Researcher: The target is the phosphocarrier protein HPr from Xylella fastidiosa: MLEHELIVTNKLGLHARATAKLVQTMSKFQSNTTLSTKGREVNAKSIMGVMLLAASQGTVIRVRIDGEDEHTAMQALSELFENRFNEDT

The starting design is a 65-residue minibinder: QKYSAEERKAFWRRSKDLLKEFFGDDFDNFAEKYGEDSMEGEEGEIIFDVMVNASELVVEKLANQ

In silico complex, binder last:
């Protein structure tokens, strides 16, 4: 089980398109991934759930990944945040 | 754009079948906690925004077929 904090740096935050990319990415992994902020905790494989975070730019997301592929899952998620969900500035 | 609680409830009713069709159990789990009555109060605005964003994703996906 891995825990890490990631920061939403893309301008629009976890809006519909960014959420879909996050969920699509995490759904490829067997590990269970939980995202939490602002007193909400959601399953990273749920589009409806991740939208509930309402995470704007600058929001710190606590990530918990637990499973056989947890290390590659964490790497993929971290890269997605670093690449700003492939959104221009 | 601000919407009244009644307008948010009406949107919830109009959208639920399409969102269920597109998101399946993901939507069912959401709707079990956040039904039409959740559109009242301050939490209602957040839930409404989730419904709107989910609907926008459906529209975008259909437009890119």
């Amino acid at each position: 089980m891995l825990e890490h904090e990631l920061i939403v740096t893309n301008k629009l935050g976890l809006h519909a398109r960014a959420t879909a990319k996050l969920v699509q990415t995490m759904s490829k992994f067997q590990s269970n991934t939980t995202l939490s902020t602002k007193g909400r905790e959601v399953n990273a494989k749920s589009i409806m759930g991740v939208m509930l975070l309402a995470a704007s730019q600058g929001t710190v997301i606590r990530v918990r990944i637990d499973g056989e592929d947890e290390h590659t899952a964490m790497q993929a998620l971290s890269e997605l945040f670093e690449n700003r969900f492939n959104e221009d500035t | 754009q601000k919407y009244s609680a009644e307008e948010r409830k009406a949107f919830w009713r109009r959208s639920k079948d399409l969102l269920k069709e597109f998101f399946g159990d993901d939507f069912d789990n959401f709707a079990e906690k956040y039904g039409e009555d959740s559109m009242e109060g301050e939490e209602g605005e957040i839930i409404f925004d989730v419904m709107v964003n989910a609907s926008e994703l459906v529209v975008e996906k259909l437009a890119n077929q």

Where do they meet?

Modeller: At a hydrophobic patch formed by target Ile47, Met48, Met51 and Leu52, with Ala16 and Ala20 alongside. Target Leu14, His15, Arg17, Arg40 and Ser46 complete the site. The binder covers it mainly with its second and fourth helices. All structures and binding outcomes here come from computation, and none is measured.

Researcher: The first round is Leu57Met, in the binder's fourth helix, where leucine rests on target Ala16 and Ala20. Which way does predicted binding move?

Modeller: Downward. Methionine also reaches target Ile47 and Met51, but binder Tyr34 loses target Leu52 and binder Asn53 loses target Met51. The longer, more flexible chain may unsettle packing elsewhere.

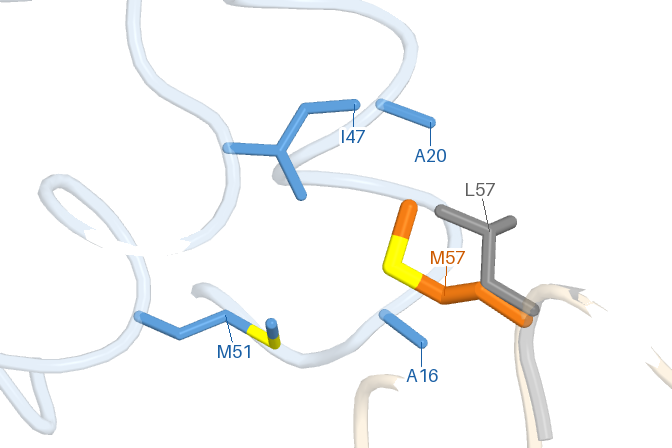
Leu57Met beside target Ala16, Ala20, Ile47 and Met51, with the old side chain gray, the new one orange and target residues blue. The close-ups each come from a single predicted structure, whose polar contacts are dashed; the text follows the consensus of the predictions, so the two can differ.

Researcher: Next come Phe30Met and Tyr34Leu. Binder Phe30, in the second helix, covers target Met48 and Leu52, and Tyr34, in a loop, touches that same leucine. Is the prediction better, worse or a tie?

Modeller: Far worse, with no reliable placement of the binder. Broad aromatic rings may be needed over this patch, though the two mutations cannot be separated.

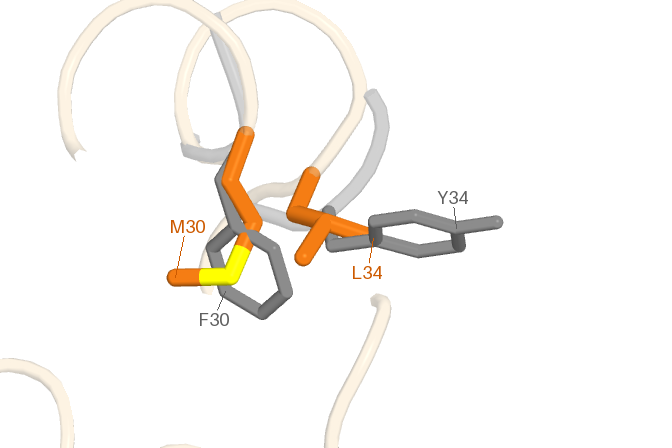
Phe30Met and Tyr34Leu, with the old binder laid onto the new pose.

Researcher: Val50Ala and Asn53Met alter the fourth helix. Valine contacts target Met51 and Leu52, and asparagine target Met51. Is this a predicted improvement?

Modeller: Yes, and it becomes the parent sequence, on which further mutations build. Alanine keeps valine's partners, methionine adds target His15 and Ala16, and binder Ala54 gains target Met51. A smaller side chain may let the helix settle closer while a longer one extends its reach.

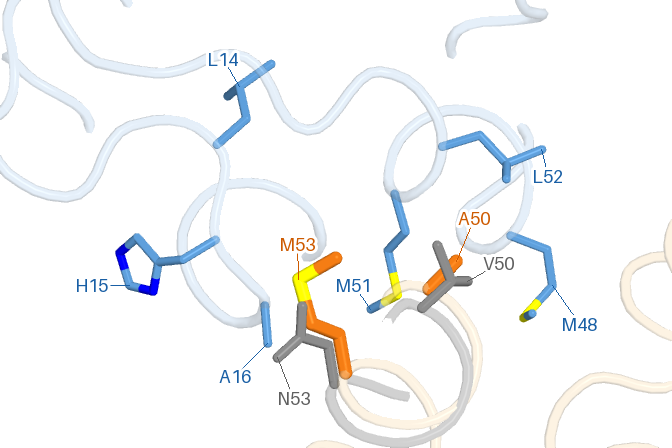
Val50Ala and Asn53Met among target His15, Ala16, Met51 and Leu52.

Researcher: Ser55Thr changes a fourth-helix residue with no lasting target contact. Is the modelled binder stronger or weaker?

Modeller: Neither, so serine stays. Threonine also sits off the interface. Binder Ile46 gains target Arg40 while binder Tyr34 and Glu43 lose their polar links to it, with little net effect.

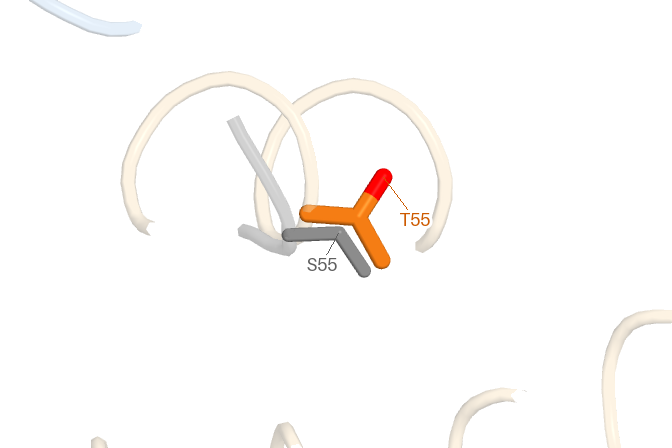
Ser55Thr, with no target residue near enough to draw.

Researcher: Consider Leu19Val with Ile47Val. Binder Leu19, in the first helix, has no regular target partner, and binder Ile47, in the fourth, grazes target Leu52. Is predicted affinity enhanced?

Modeller: No, it is comparable, and neither is kept. Binder Val19 picks up target Met48 as binder Phe27 loses it, possibly an even trade. Binder Val47 still only brushes target Leu52.

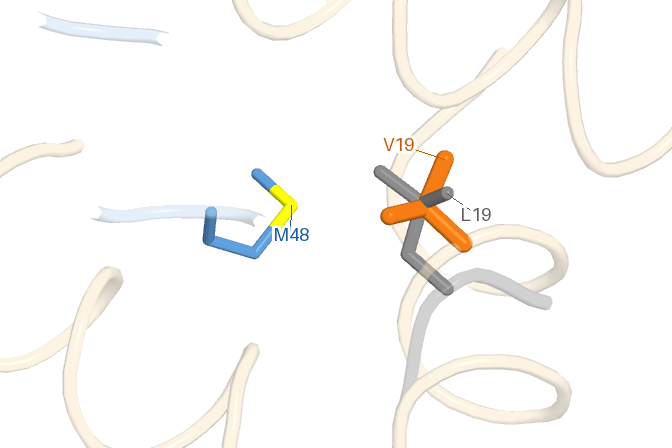
Leu19Val beside target Met48.

Researcher: Glu43Asp comes with Ala50Val, both in the fourth helix. Glutamate forms a salt bridge with target Arg40, and alanine lies against target Met51 and Leu52. Where does computed binding go?

Modeller: Down. Both positions keep their partners, but binder Ala54 loses target Met51, and binder Tyr34 its hydrogen bond to target Arg40. Valine's bulk may prop the helix away, although this round alone cannot assign the cause.

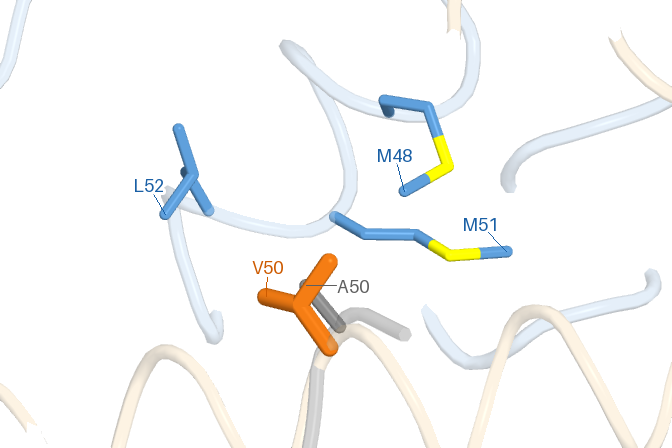
Ala50Val against target Met48, Met51 and Leu52.

Researcher: Now Phe23Leu and Lys61Met. Binder Phe23, in the first helix, leans on target Ile47, while Lys61, in the fourth, has no stable target contact. Better, worse or tied in the prediction?

Modeller: Tied, so the parent sequence stands. Leucine switches to target Met48, which binder Phe27 releases, and binder Met61 stays clear of the target. A smaller hydrophobic residue seems tolerable at binder position 23 in this combination.

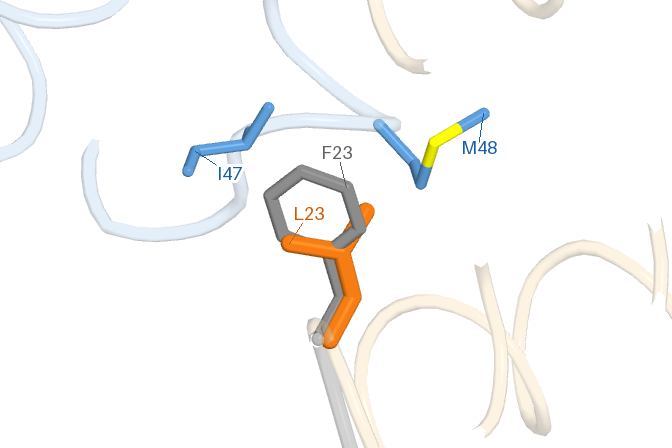
Phe23Leu near target Ile47 and Met48.

Researcher: Phe23Leu returns with Lys2Pro, in the binder's opening loop, and Leu62Lys, in its fourth helix. Only the phenylalanine holds the target, at Ile47. Is an improvement expected?

Modeller: No, a step backward. Binder Leu23 touches target Ile47 and Met48, but that methionine loses its packing with binder Phe27 and its backbone hydrogen bond with binder Asp26. Given the previous tie, the proline or new lysine may contribute indirectly, though neither engages the target.

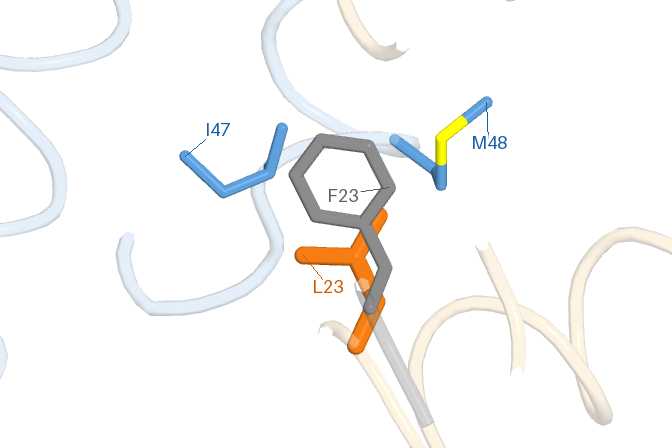
Phe23Leu alongside target Ile47 and Met48.

Researcher: Ile47Trp enlarges the binder residue that skims target Leu52. Does that predict a stronger binder or a weaker one?

Modeller: A much weaker one, without a dependable bound arrangement. Tryptophan's double ring probably does not fit, crowding either the interface or the binder's own helices.

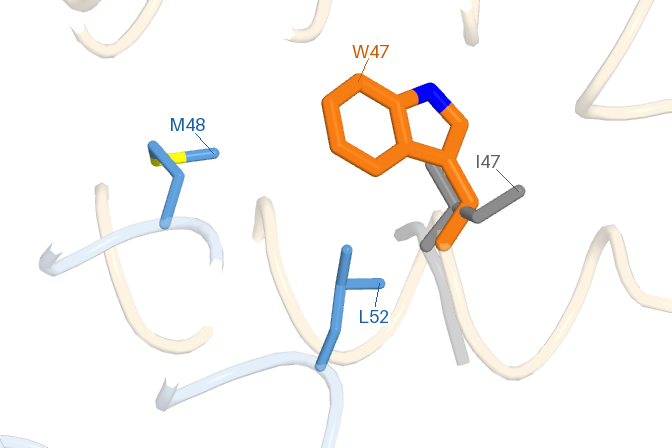
Binder Ile47Trp with target Met48 and Leu52.

Researcher: Glu43Trp is paired with Leu57Ile. The glutamate bridges to target Arg40, and the leucine now spans target Ala16, Ala20, Ile47 and Met51. Is modelled affinity enhanced?

Modeller: No, sharply diminished, and the binder's position is uncertain. Tryptophan removes the charge facing the arginine, while isoleucine branches close to the backbone and suits a helix less well. Either could be responsible.

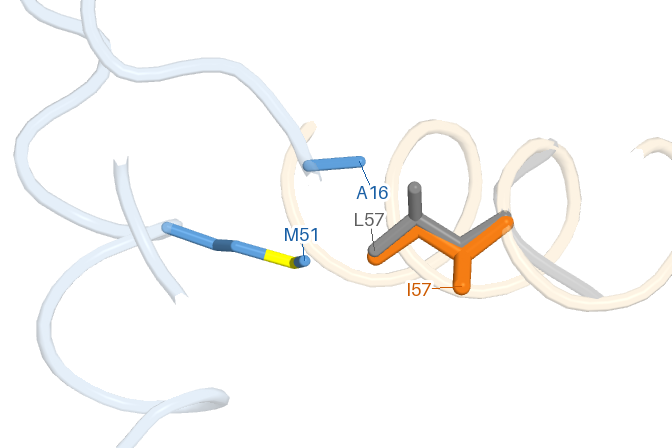
Leu57Ile near target Ala16 and Met51, with the old binder overlaid on the new pose.

Researcher: Take Ile47Trp with Met53Trp. Binder Ile47 lightly touches target Leu52, and binder Met53 meets target His15, Ala16 and Met51. Which direction does predicted binding take?

Modeller: Steeply downward, with no trustworthy complex to inspect. Ile47Trp does similar damage alone, so this says little about tryptophan at binder position 53.

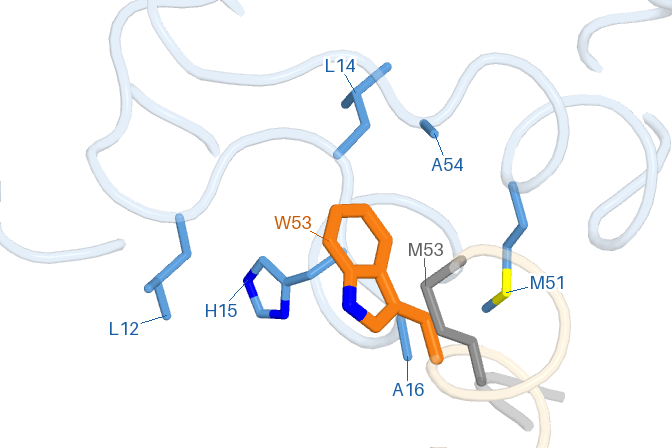
Met53Trp among target Leu12, Leu14, His15, Ala16, Met51 and Ala54.

Researcher: Leu18Ile changes a first-helix residue without a firm target contact, and Met53Asn removes the methionine lying on target His15, Ala16 and Met51. Is the computed result better, worse or a tie?

Modeller: A tie, and neither is adopted. Isoleucine stays off the target, and asparagine keeps only target Met51. Methionine's extra reach seems dispensable, which suggests that Val50Ala supplies much of the earlier gain.

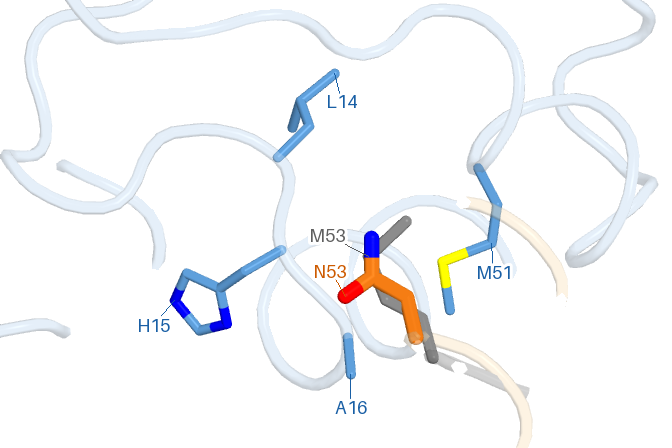
Met53Asn beside target Leu14, His15, Ala16 and Met51.

Researcher: Glu43Asp alone shortens the binder's partner for target Arg40. Is it predicted to improve on the parent sequence?

Modeller: No, it is roughly equal, and glutamate remains. The salt bridge survives, so either acid appears to serve. That points to Ala50Val as the likelier cause of the loss when the two are combined.

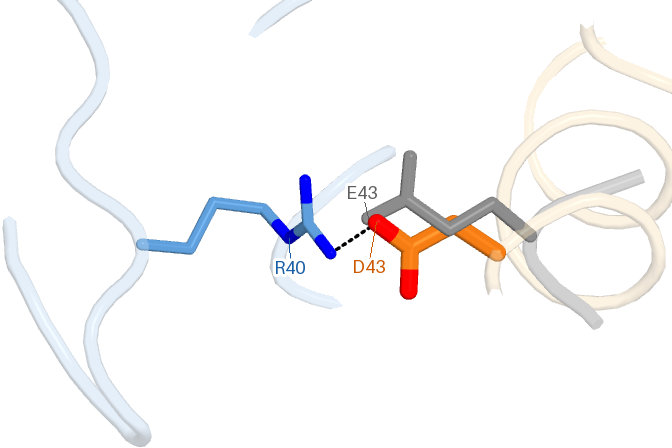
Glu43Asp with target Arg40.

Researcher: Trp12Tyr, in the first helix, joins Ile47Val and Lys61Met. Of the old binder residues, only Ile47 reaches the target, grazing Leu52. Stronger or weaker, as modelled?

Modeller: Stronger, and all three enter the parent sequence. Their own contacts hardly change, but binder Ile46 gains target Leu52. Subtle repacking is possible, though that contact also appears in an earlier tie and does not explain the gain. No single mutation can take the credit.

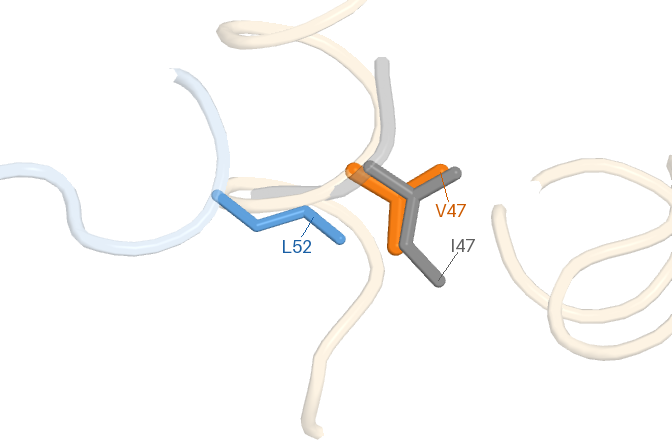
Binder Ile47Val beside target Leu52.

Researcher: Met53Val replaces a binder side chain now resting on target His15 and Met51. Is expected affinity enhanced?

Modeller: No, greatly diminished. Valine touches target Ala16 and Met51, but binder Ile46 and Ala50 lose target Leu52, and binder Leu57 loses target Met51. Since asparagine seems tolerated here, branching next to the backbone is a likelier problem than shortness.

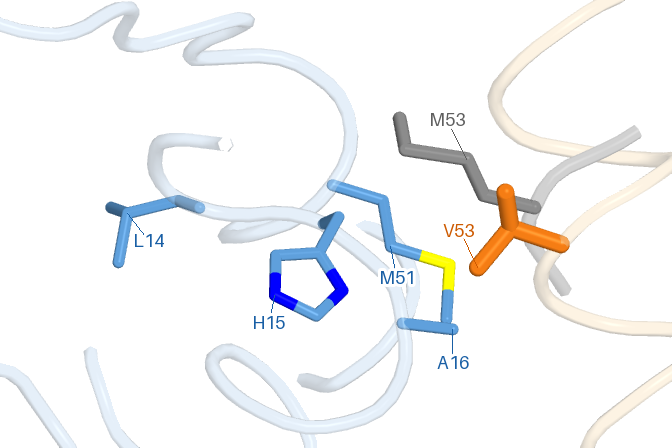
Met53Val near target Leu14, His15, Ala16 and Met51.

Researcher: Glu43Trp now accompanies Met51Val, also in the fourth helix. Binder Glu43 pairs with target Arg40, and the binder's own Met51 just brushes target Met48. Does the prediction come out better, worse or tied?

Modeller: Far worse, with no convincing docked structure. Both variants containing Glu43Trp fare badly, which implicates lost charge or added bulk, but neither isolates it.

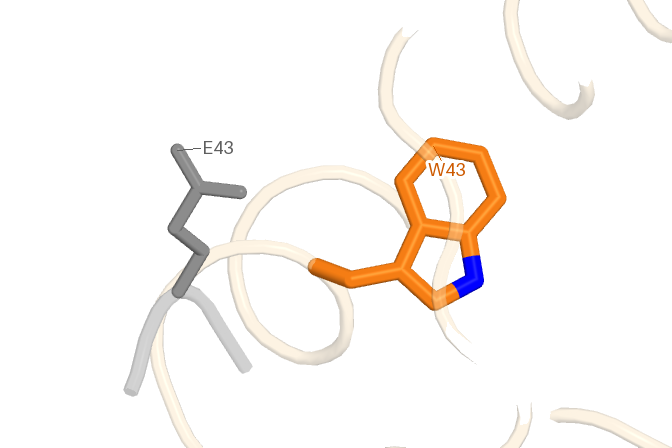
Glu43Trp, with the old binder superimposed on the new pose.

Researcher: Gln1Ser alters the tip of the binder's opening loop, which has no persistent target contact. Is that a predicted improvement?

Modeller: Yes, a slight one, and it is kept. Serine does not engage the target either, so the contacts offer no explanation.

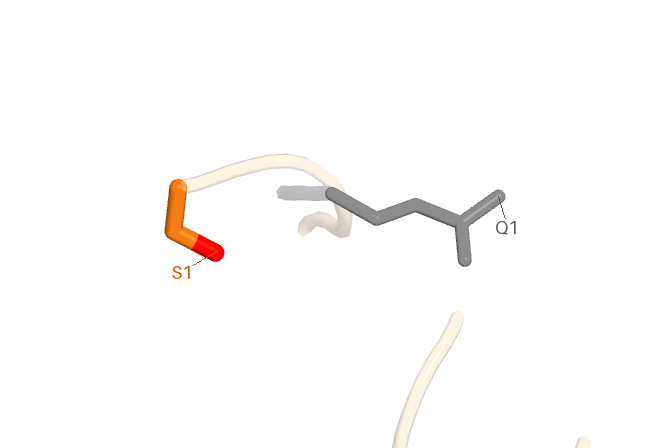
Gln1Ser, with the old binder laid over the new pose.

Researcher: Which design is best overall?

Modeller: The one carrying Gln1Ser, Trp12Tyr, Ile47Val, Val50Ala, Asn53Met and Lys61Met. It is predicted to bind far better than the start, with moderate confidence in its interface. Its sequence is: SKYSAEERKAFYRRSKDLLKEFFGDDFDNFAEKYGEDSMEGEEGEIVFDAMVMASELVVEMLANQ

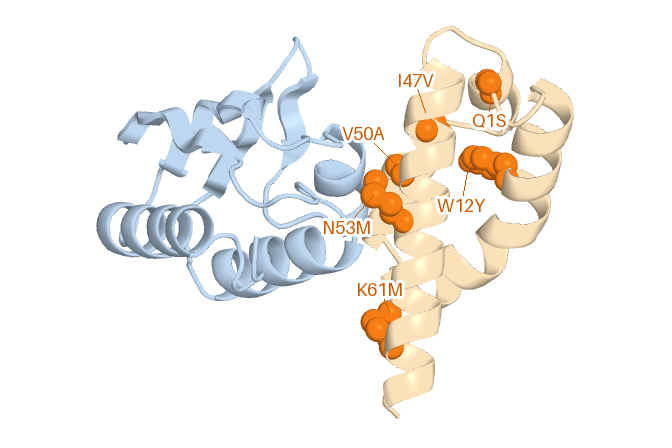
The final complex, with the target pale blue, the binder pale orange and side chains that differ from the start as orange spheres.

Researcher: What does this target want from a binder?

Modeller: The predictions favor close hydrophobic cover over target Ile47, Met48, Met51 and Leu52. Binder Phe23, Phe27, Phe30 and Tyr34 supply aromatic rings, although leucine can be tolerated at 23. The binder's fourth helix adds Ile46, small alanines at 50 and 54, and leucine at 57. Its position 53 accepts methionine and apparently asparagine.

Around that patch, the favored designs keep polar partners. Binder Asp26 hydrogen-bonds to target Ser46 and the backbone of target Ile47 and Met48. Binder Tyr34 and an acid at 43 meet target Arg40, and binder Glu60 pairs with target Arg17. Binder positions 26, 27, 46, 54 and 60 are never mutated, so their roles rest on modelled contacts alone.

In the binder, the predictions disfavor tryptophan at 47, valine at 53, methionine at 57 and losing the rings at 30 and 34 together. Valine at 50 and tryptophan at 43 also look best avoided, though that evidence comes from combined mutations.